Q: What is the target, and where does the binder sit?

A: It is a tetratricopeptide repeat protein from an unclassified Wolbachia. An 85-residue minibinder lies against a helical patch of it, using its second and third helices and the loop between them.

Q: The target sequence is: MFERVSPVFEKHYGSGHIQVAKLLVSHGGTHGDLGDHKEKKELLEQAFPIFEEHYGPDHPEVAKLLADLCEVYGTLGDHKKQQESFARAVSIFKEHQSPNHF

The starting binder is: MDLEELAEELEEALEALDNGKYKKEDKEYVQPILDKLEKFAKSLNFEEDEDEKESEVEILTLLNKLLKKIMDYLEKLEEKEEKQQ

A model of the two together, with the target as the first chain:
Amino acid sequence: MFERVSPVFEKHYGSGHIQVAKLLVSHGGTHGDLGDHKEKKELLEQAFPIFEEHYGPDHPEVAKLLADLCEVYGTLGDHKKQQESFARAVSIFKEHQSPNHF
Amino acid sequence: MDLEELAEELEEALEALDNGKYKKEDKEYVQPILDKLEKFAKSLNFEEDEDEKESEVEILTLLNKLLKKIMDYLEKLEEKEEKQQ
């Protein structure tokens, strides 16, 4: 269902466009709601490098996606990636909230 | 590091934020907690497959859930303050 929308956007924008990445995140959320955590992980992992390129590696939107990845890695038992995603998400968010924004 | 105390601090902060007890300037209260979260995350070593690591995984899962709630709340608070200017 949502997969039909993704091919149309890829044709118009290309597979590396941020709008395609946002659809991947939304599609992953739907799979997560259905208990399909492996598909959610794969979709969020596909979106992540596009988010980094568009927003930059230290942007709050990247931190939010990292927190979503942390959750799915924990569910799937990939605790090394769970820890790595959490640590990076905290680091980005902490810097965003700092009174001394560099 | 007392991880149960850290989780309690986060839960208390979230309750205060949810009840409207914290203002924008009170988010400085959250920053020391974020420092502790970062130190905790960097101290973890999952290269060992021991049962002791399962309790750290459980607390990490809880802390990430709380972090997502704080992220969402503070974004909404910032948006409200921008509109009121």

What kind of evidence do the comparisons rest on?

A: All structures and binding outcomes here are computed predictions, not measurements. Each design makes a substitution in the best binder so far, the incumbent.

Q: What does Lys27 to Phe do? The lysine, in helix 2, only grazes target Gln97.

A: The design scores level with the start, which remains the incumbent. Phenylalanine rests more fully against Gln97, but that contact apparently adds little.

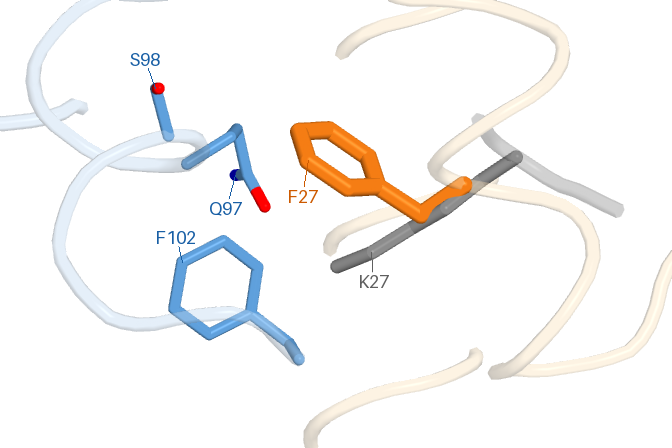
Lys27 to Phe near target Gln97, Ser98 and Phe102, with the old side chain gray, the new one orange and target residues blue. Only one of the repeated predictions is pictured each time, with dashes for its possible hydrogen bonds; the text counts only contacts that most of the models share.

Q: And Asn64 to Thr, in helix 3? The asparagine hydrogen-bonds to the backbone of target Ala67 and lies against Cys70 and Phe86.

A: It is predicted to bind more weakly, so Asn64 stays. Threonine touches target Cys70 and Glu71, but loses the backbone bond and the Phe86 contact, which probably accounts for the drop.

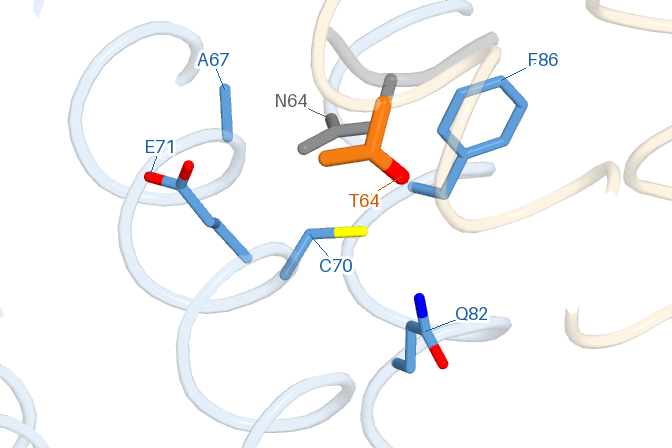
Asn64 to Thr, with target Ala67, Cys70, Glu71 and Phe86.

Q: Binder Thr61, in helix 3, hydrogen-bonds to target Gln82. What about Thr61 to Asn?

A: Predicted binding is essentially unchanged, and the incumbent stands. Asparagine also bonds to Gln82 and seems an adequate stand-in, although binder Leu37 loses contact with target Phe86.

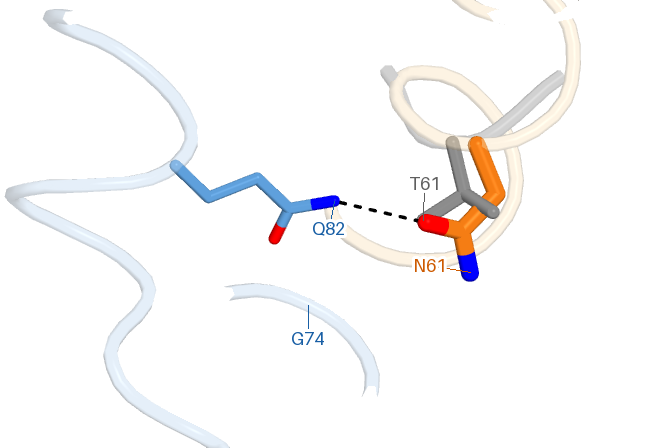
Thr61 to Asn, with target Gly74 and Gln82.

Q: How does Asn64 to Phe fare, replacing the side chain bonded to the backbone of target Ala67?

A: It scores far below the incumbent and is dropped. The binder cannot be placed reliably, so its contacts are unknown. Possibly the ring is too large for the space, and it cannot supply asparagine's hydrogen bond.

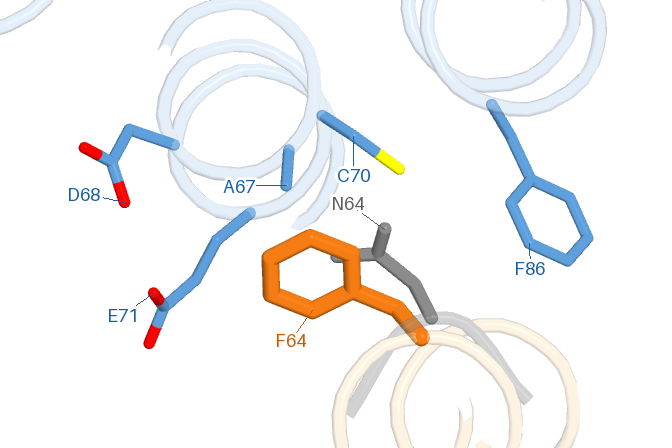
Asn64 to Phe, with target Ala67, Cys70, Glu71 and Phe86.

Q: Binder Lys68, in helix 3, rests on target Ala67 and forms salt bridges with target Asp68 and Glu71. What happens with Lys68 to Tyr?

A: The result is a predicted loss, so lysine is retained. Tyrosine packs against target Ala67 and Asp68 and hydrogen-bonds to both, but this probably cannot replace charge pairing at an acidic patch. Some packing elsewhere also shifts.

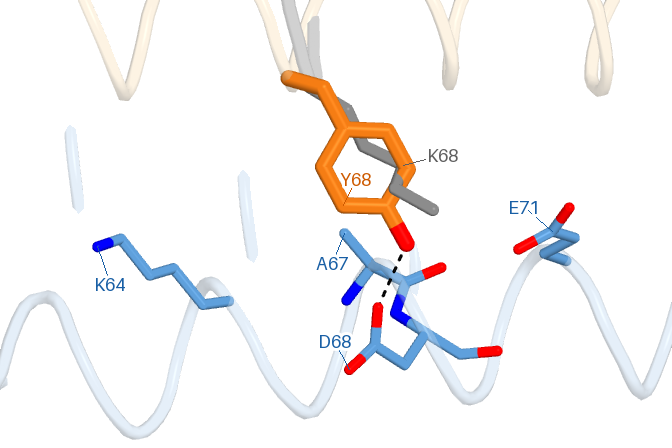
Lys68 to Tyr, with target Lys64, Ala67, Asp68 and Glu71.

Q: What about Leu63 to Ser? This helix 3 leucine lies against target Phe86.

A: The design scores above the incumbent and replaces it. Serine still touches Phe86. A smaller side chain may let the helix settle more comfortably around the ring, though the contacts alone do not explain the gain.

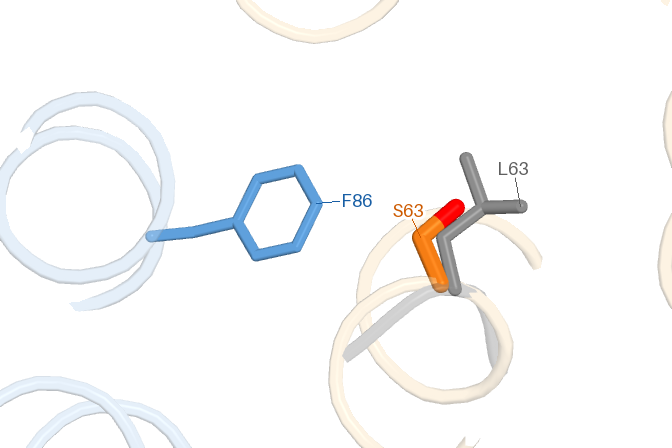
Leu63 to Ser beside target Phe86.

Q: With Ser63 carried forward, what does Phe46 to Leu do? This loop residue touches target His79 and Gln83.

A: There is no appreciable change in predicted affinity, and Phe46 stays. Leucine keeps the His79 contact but not Gln83, and binder Ala41 loses its backbone hydrogen bond to Gln83. Those contacts appear dispensable in this design.

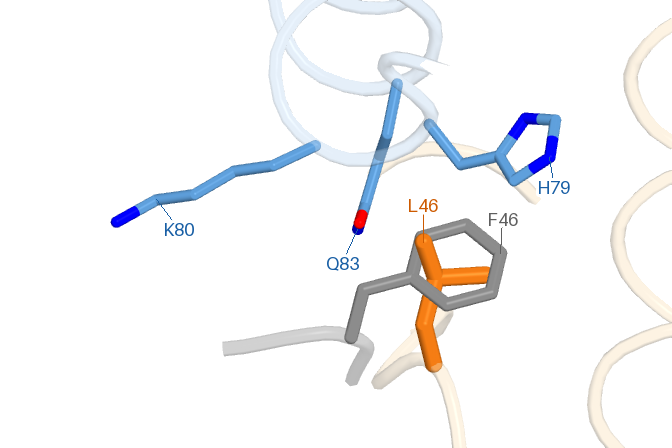
Phe46 to Leu, with target His79, Lys80 and Gln83.

Q: And Asn64 to Ser? In this incumbent, the asparagine still bonds to the target backbone and sits against target Ala67, Cys70 and Phe86.

A: That is expected to reduce affinity and is not kept. Serine only brushes target Cys70, Gln82 and Phe86. Although polar, it seems too short to make the backbone bond.

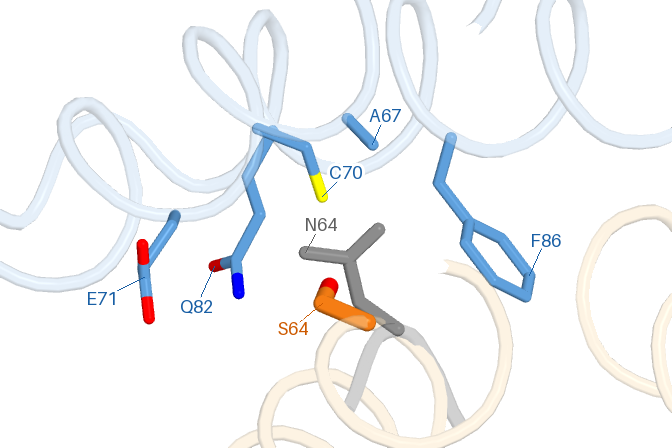
Asn64 to Ser, with target Ala67, Cys70, Gln82 and Phe86.

Q: Binder Leu60, in helix 3, nestles against target Gln82, Gln83 and Phe86. How does Leu60 to Trp compare?

A: It is predicted to bind much more weakly, leaving the incumbent in place. Tryptophan meets the same residues, but binder Glu38, Leu44 and Phe46 lose their packing against target Val90, Gln83 and His79, respectively. Its bulk probably pries neighboring surfaces apart.

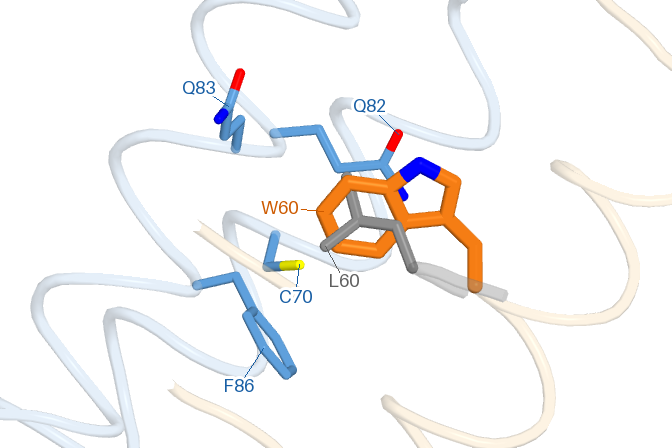
Leu60 to Trp, with target Cys70, Gln82, Gln83 and Phe86.

Q: What comes of Asp35 to Val, in helix 2? The aspartate forms a salt bridge with target Lys94.

A: It brings a predicted gain, and Val35 joins Ser63 in the incumbent. Valine only skims Lys94. Elsewhere, binder Leu37 loses contact with target Val90, and binder Glu75 no longer sits close to the like-charged target Glu61. That repulsion also disappears with Phe46 to Leu, without benefit, so the contacts offer no clear explanation.

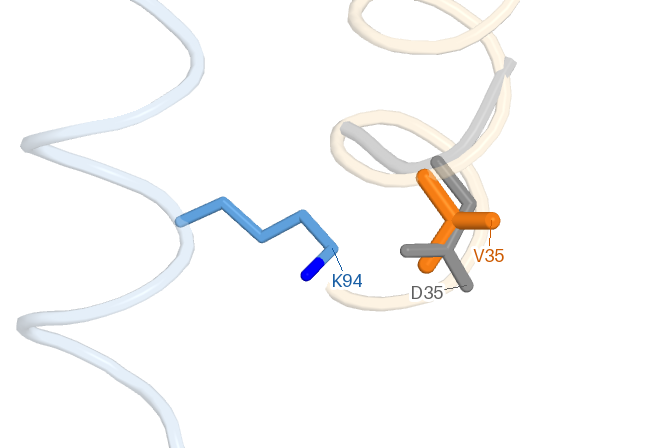
Asp35 to Val beside target Lys94.

Q: What about Ser63 to Met, where the serine touches target Phe86?

A: The predicted loss is large, and serine stays. Methionine touches Phe86 too, while binder Leu44 gains a backbone hydrogen bond to target Gln83. Since serine also outscores leucine here, crowding by larger side chains is a plausible cause.

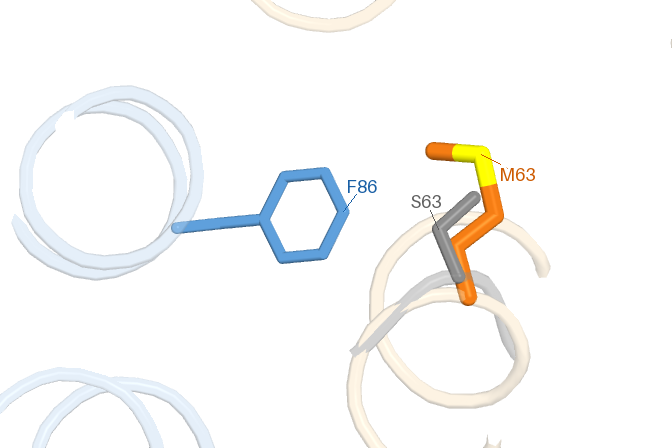
Ser63 to Met beside target Phe86.

Q: And Lys68 to Asn, replacing the partner of target Asp68 and Glu71?

A: This design scores below the incumbent and is set aside. Asparagine makes only faint contact with target Ala67 and forms no salt bridge. Together with the tyrosine result, this suggests that a long, positive side chain matters here.

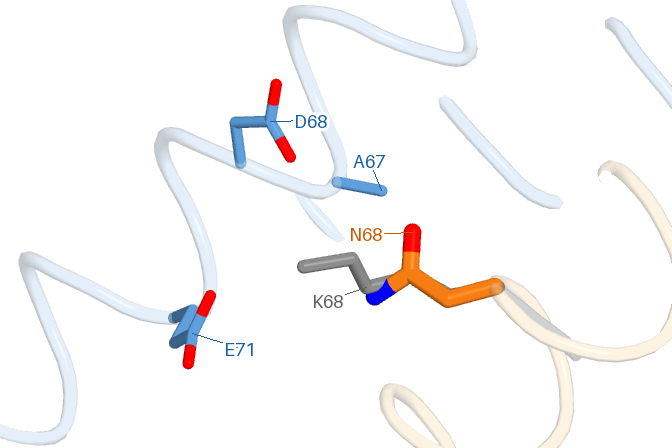
Lys68 to Asn, with target Ala67, Asp68 and Glu71.

Q: Binder Glu38, in helix 2, lies along target Val90, Ser91 and Lys94, forming a salt bridge with the last. What does Glu38 to Ile do?

A: It is expected to reduce affinity sharply, so the incumbent holds. Isoleucine touches the same residues without the salt bridge. The cause could be the lost charge pair, or a branched, nonpolar side chain fitting poorly on a partly polar surface.

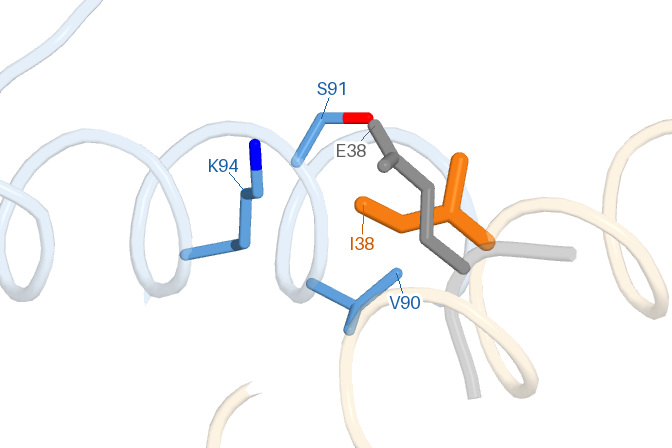
Glu38 to Ile, with target Val90, Ser91 and Lys94.

Q: How about Thr61 to Ser, at the hydrogen bond to target Gln82?

A: Weaker binding is predicted, and threonine remains. Serine keeps the bond, so the contacts do not account for the loss. As asparagine is tolerated, a little more bulk than serine offers may help.

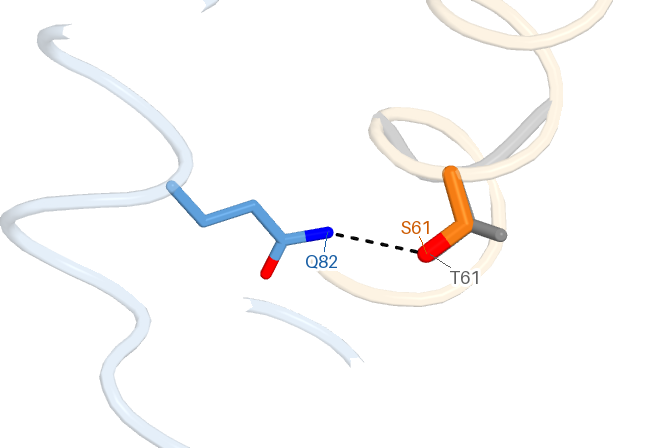
Thr61 to Ser beside target Gln82.

Q: What happens with Glu38 to Lys, given the glutamate's packing and its salt bridge to target Lys94?

A: The design is predicted to bind more tightly and becomes the incumbent. Lysine rests only on target Val90. The salt bridge therefore looks unnecessary, and isoleucine's problem is more likely its shape or nonpolar character. A flexible lysine may cover Val90 while leaving its charge in water.

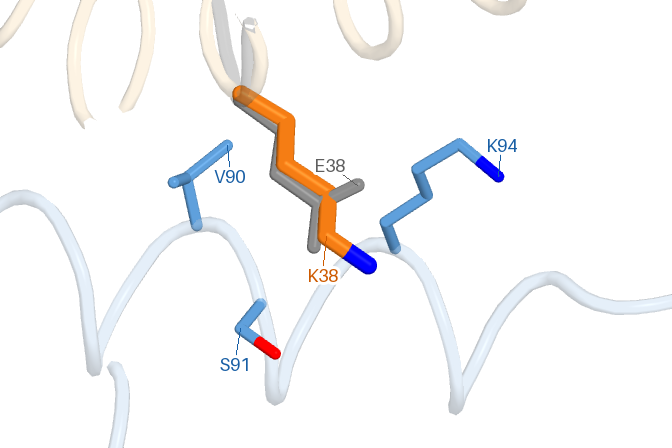
Glu38 to Lys, with target Val90, Ser91 and Lys94.

Q: And Leu60 to Pro, at the leucine against target Gln82, Gln83 and Phe86?

A: It scores far below the incumbent and is discarded. No trustworthy bound arrangement emerges. Proline lacks the backbone amide hydrogen used in helical bonding, so it probably distorts helix 3.

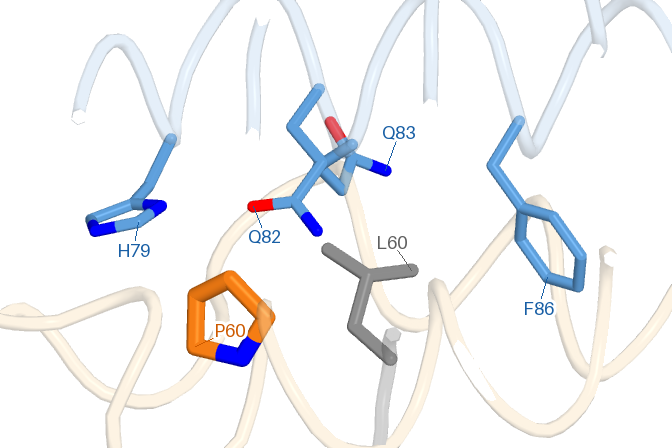
Leu60 to Pro laid onto the earlier design's pose, with target His79, Gln82, Gln83 and Phe86.

Q: Which design is best overall?

A: The one combining Leu63 to Ser, Asp35 to Val and Glu38 to Lys. It scores far above the start, and its interface is predicted with confidence.

Its sequence is: MDLEELAEELEEALEALDNGKYKKEDKEYVQPILVKLKKFAKSLNFEEDEDEKESEVEILTLSNKLLKKIMDYLEKLEEKEEKQQ

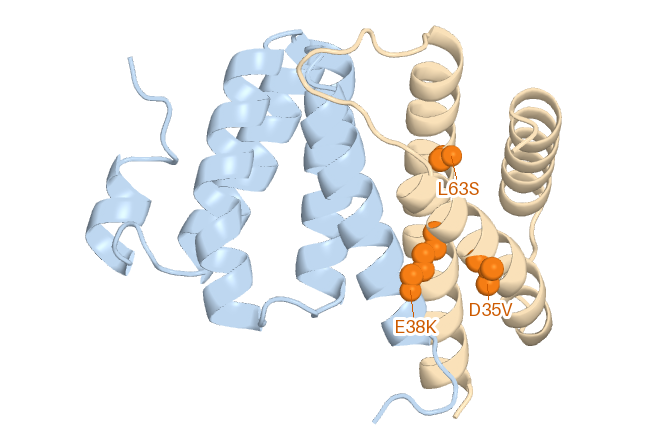
The final complex, with the target pale blue, the binder pale orange and side chains that differ from the start as orange spheres.

Q: What does this target want from a binder?

A: The predictions favor a largely nonpolar face over target Phe86, Val90 and Phe93, bordered by polar contacts. Binder Leu34, Leu37, Ala41, Leu67, Ile70, Met71 and Leu74 line that face in the model, though no substitution tests them.

On binder helix 3, they favor leucine at 60, threonine or asparagine at 61 to bond with target Gln82, and a small serine at 63. Position 64 does best with asparagine reaching the target backbone, and 68 with lysine pairing with target Asp68 and Glu71. On helix 2, they favor valine at 35 and a long, flexible lysine at 38, with no apparent need for a salt bridge to target Lys94. Binder positions 27 and 46 tolerate the substitutions tried.

The predictions argue most strongly against tryptophan or proline at 60, methionine at 63, phenylalanine at 64 and isoleucine at 38. They also disfavor smaller side chains at 61 or 64, and removing the positive charge at 68.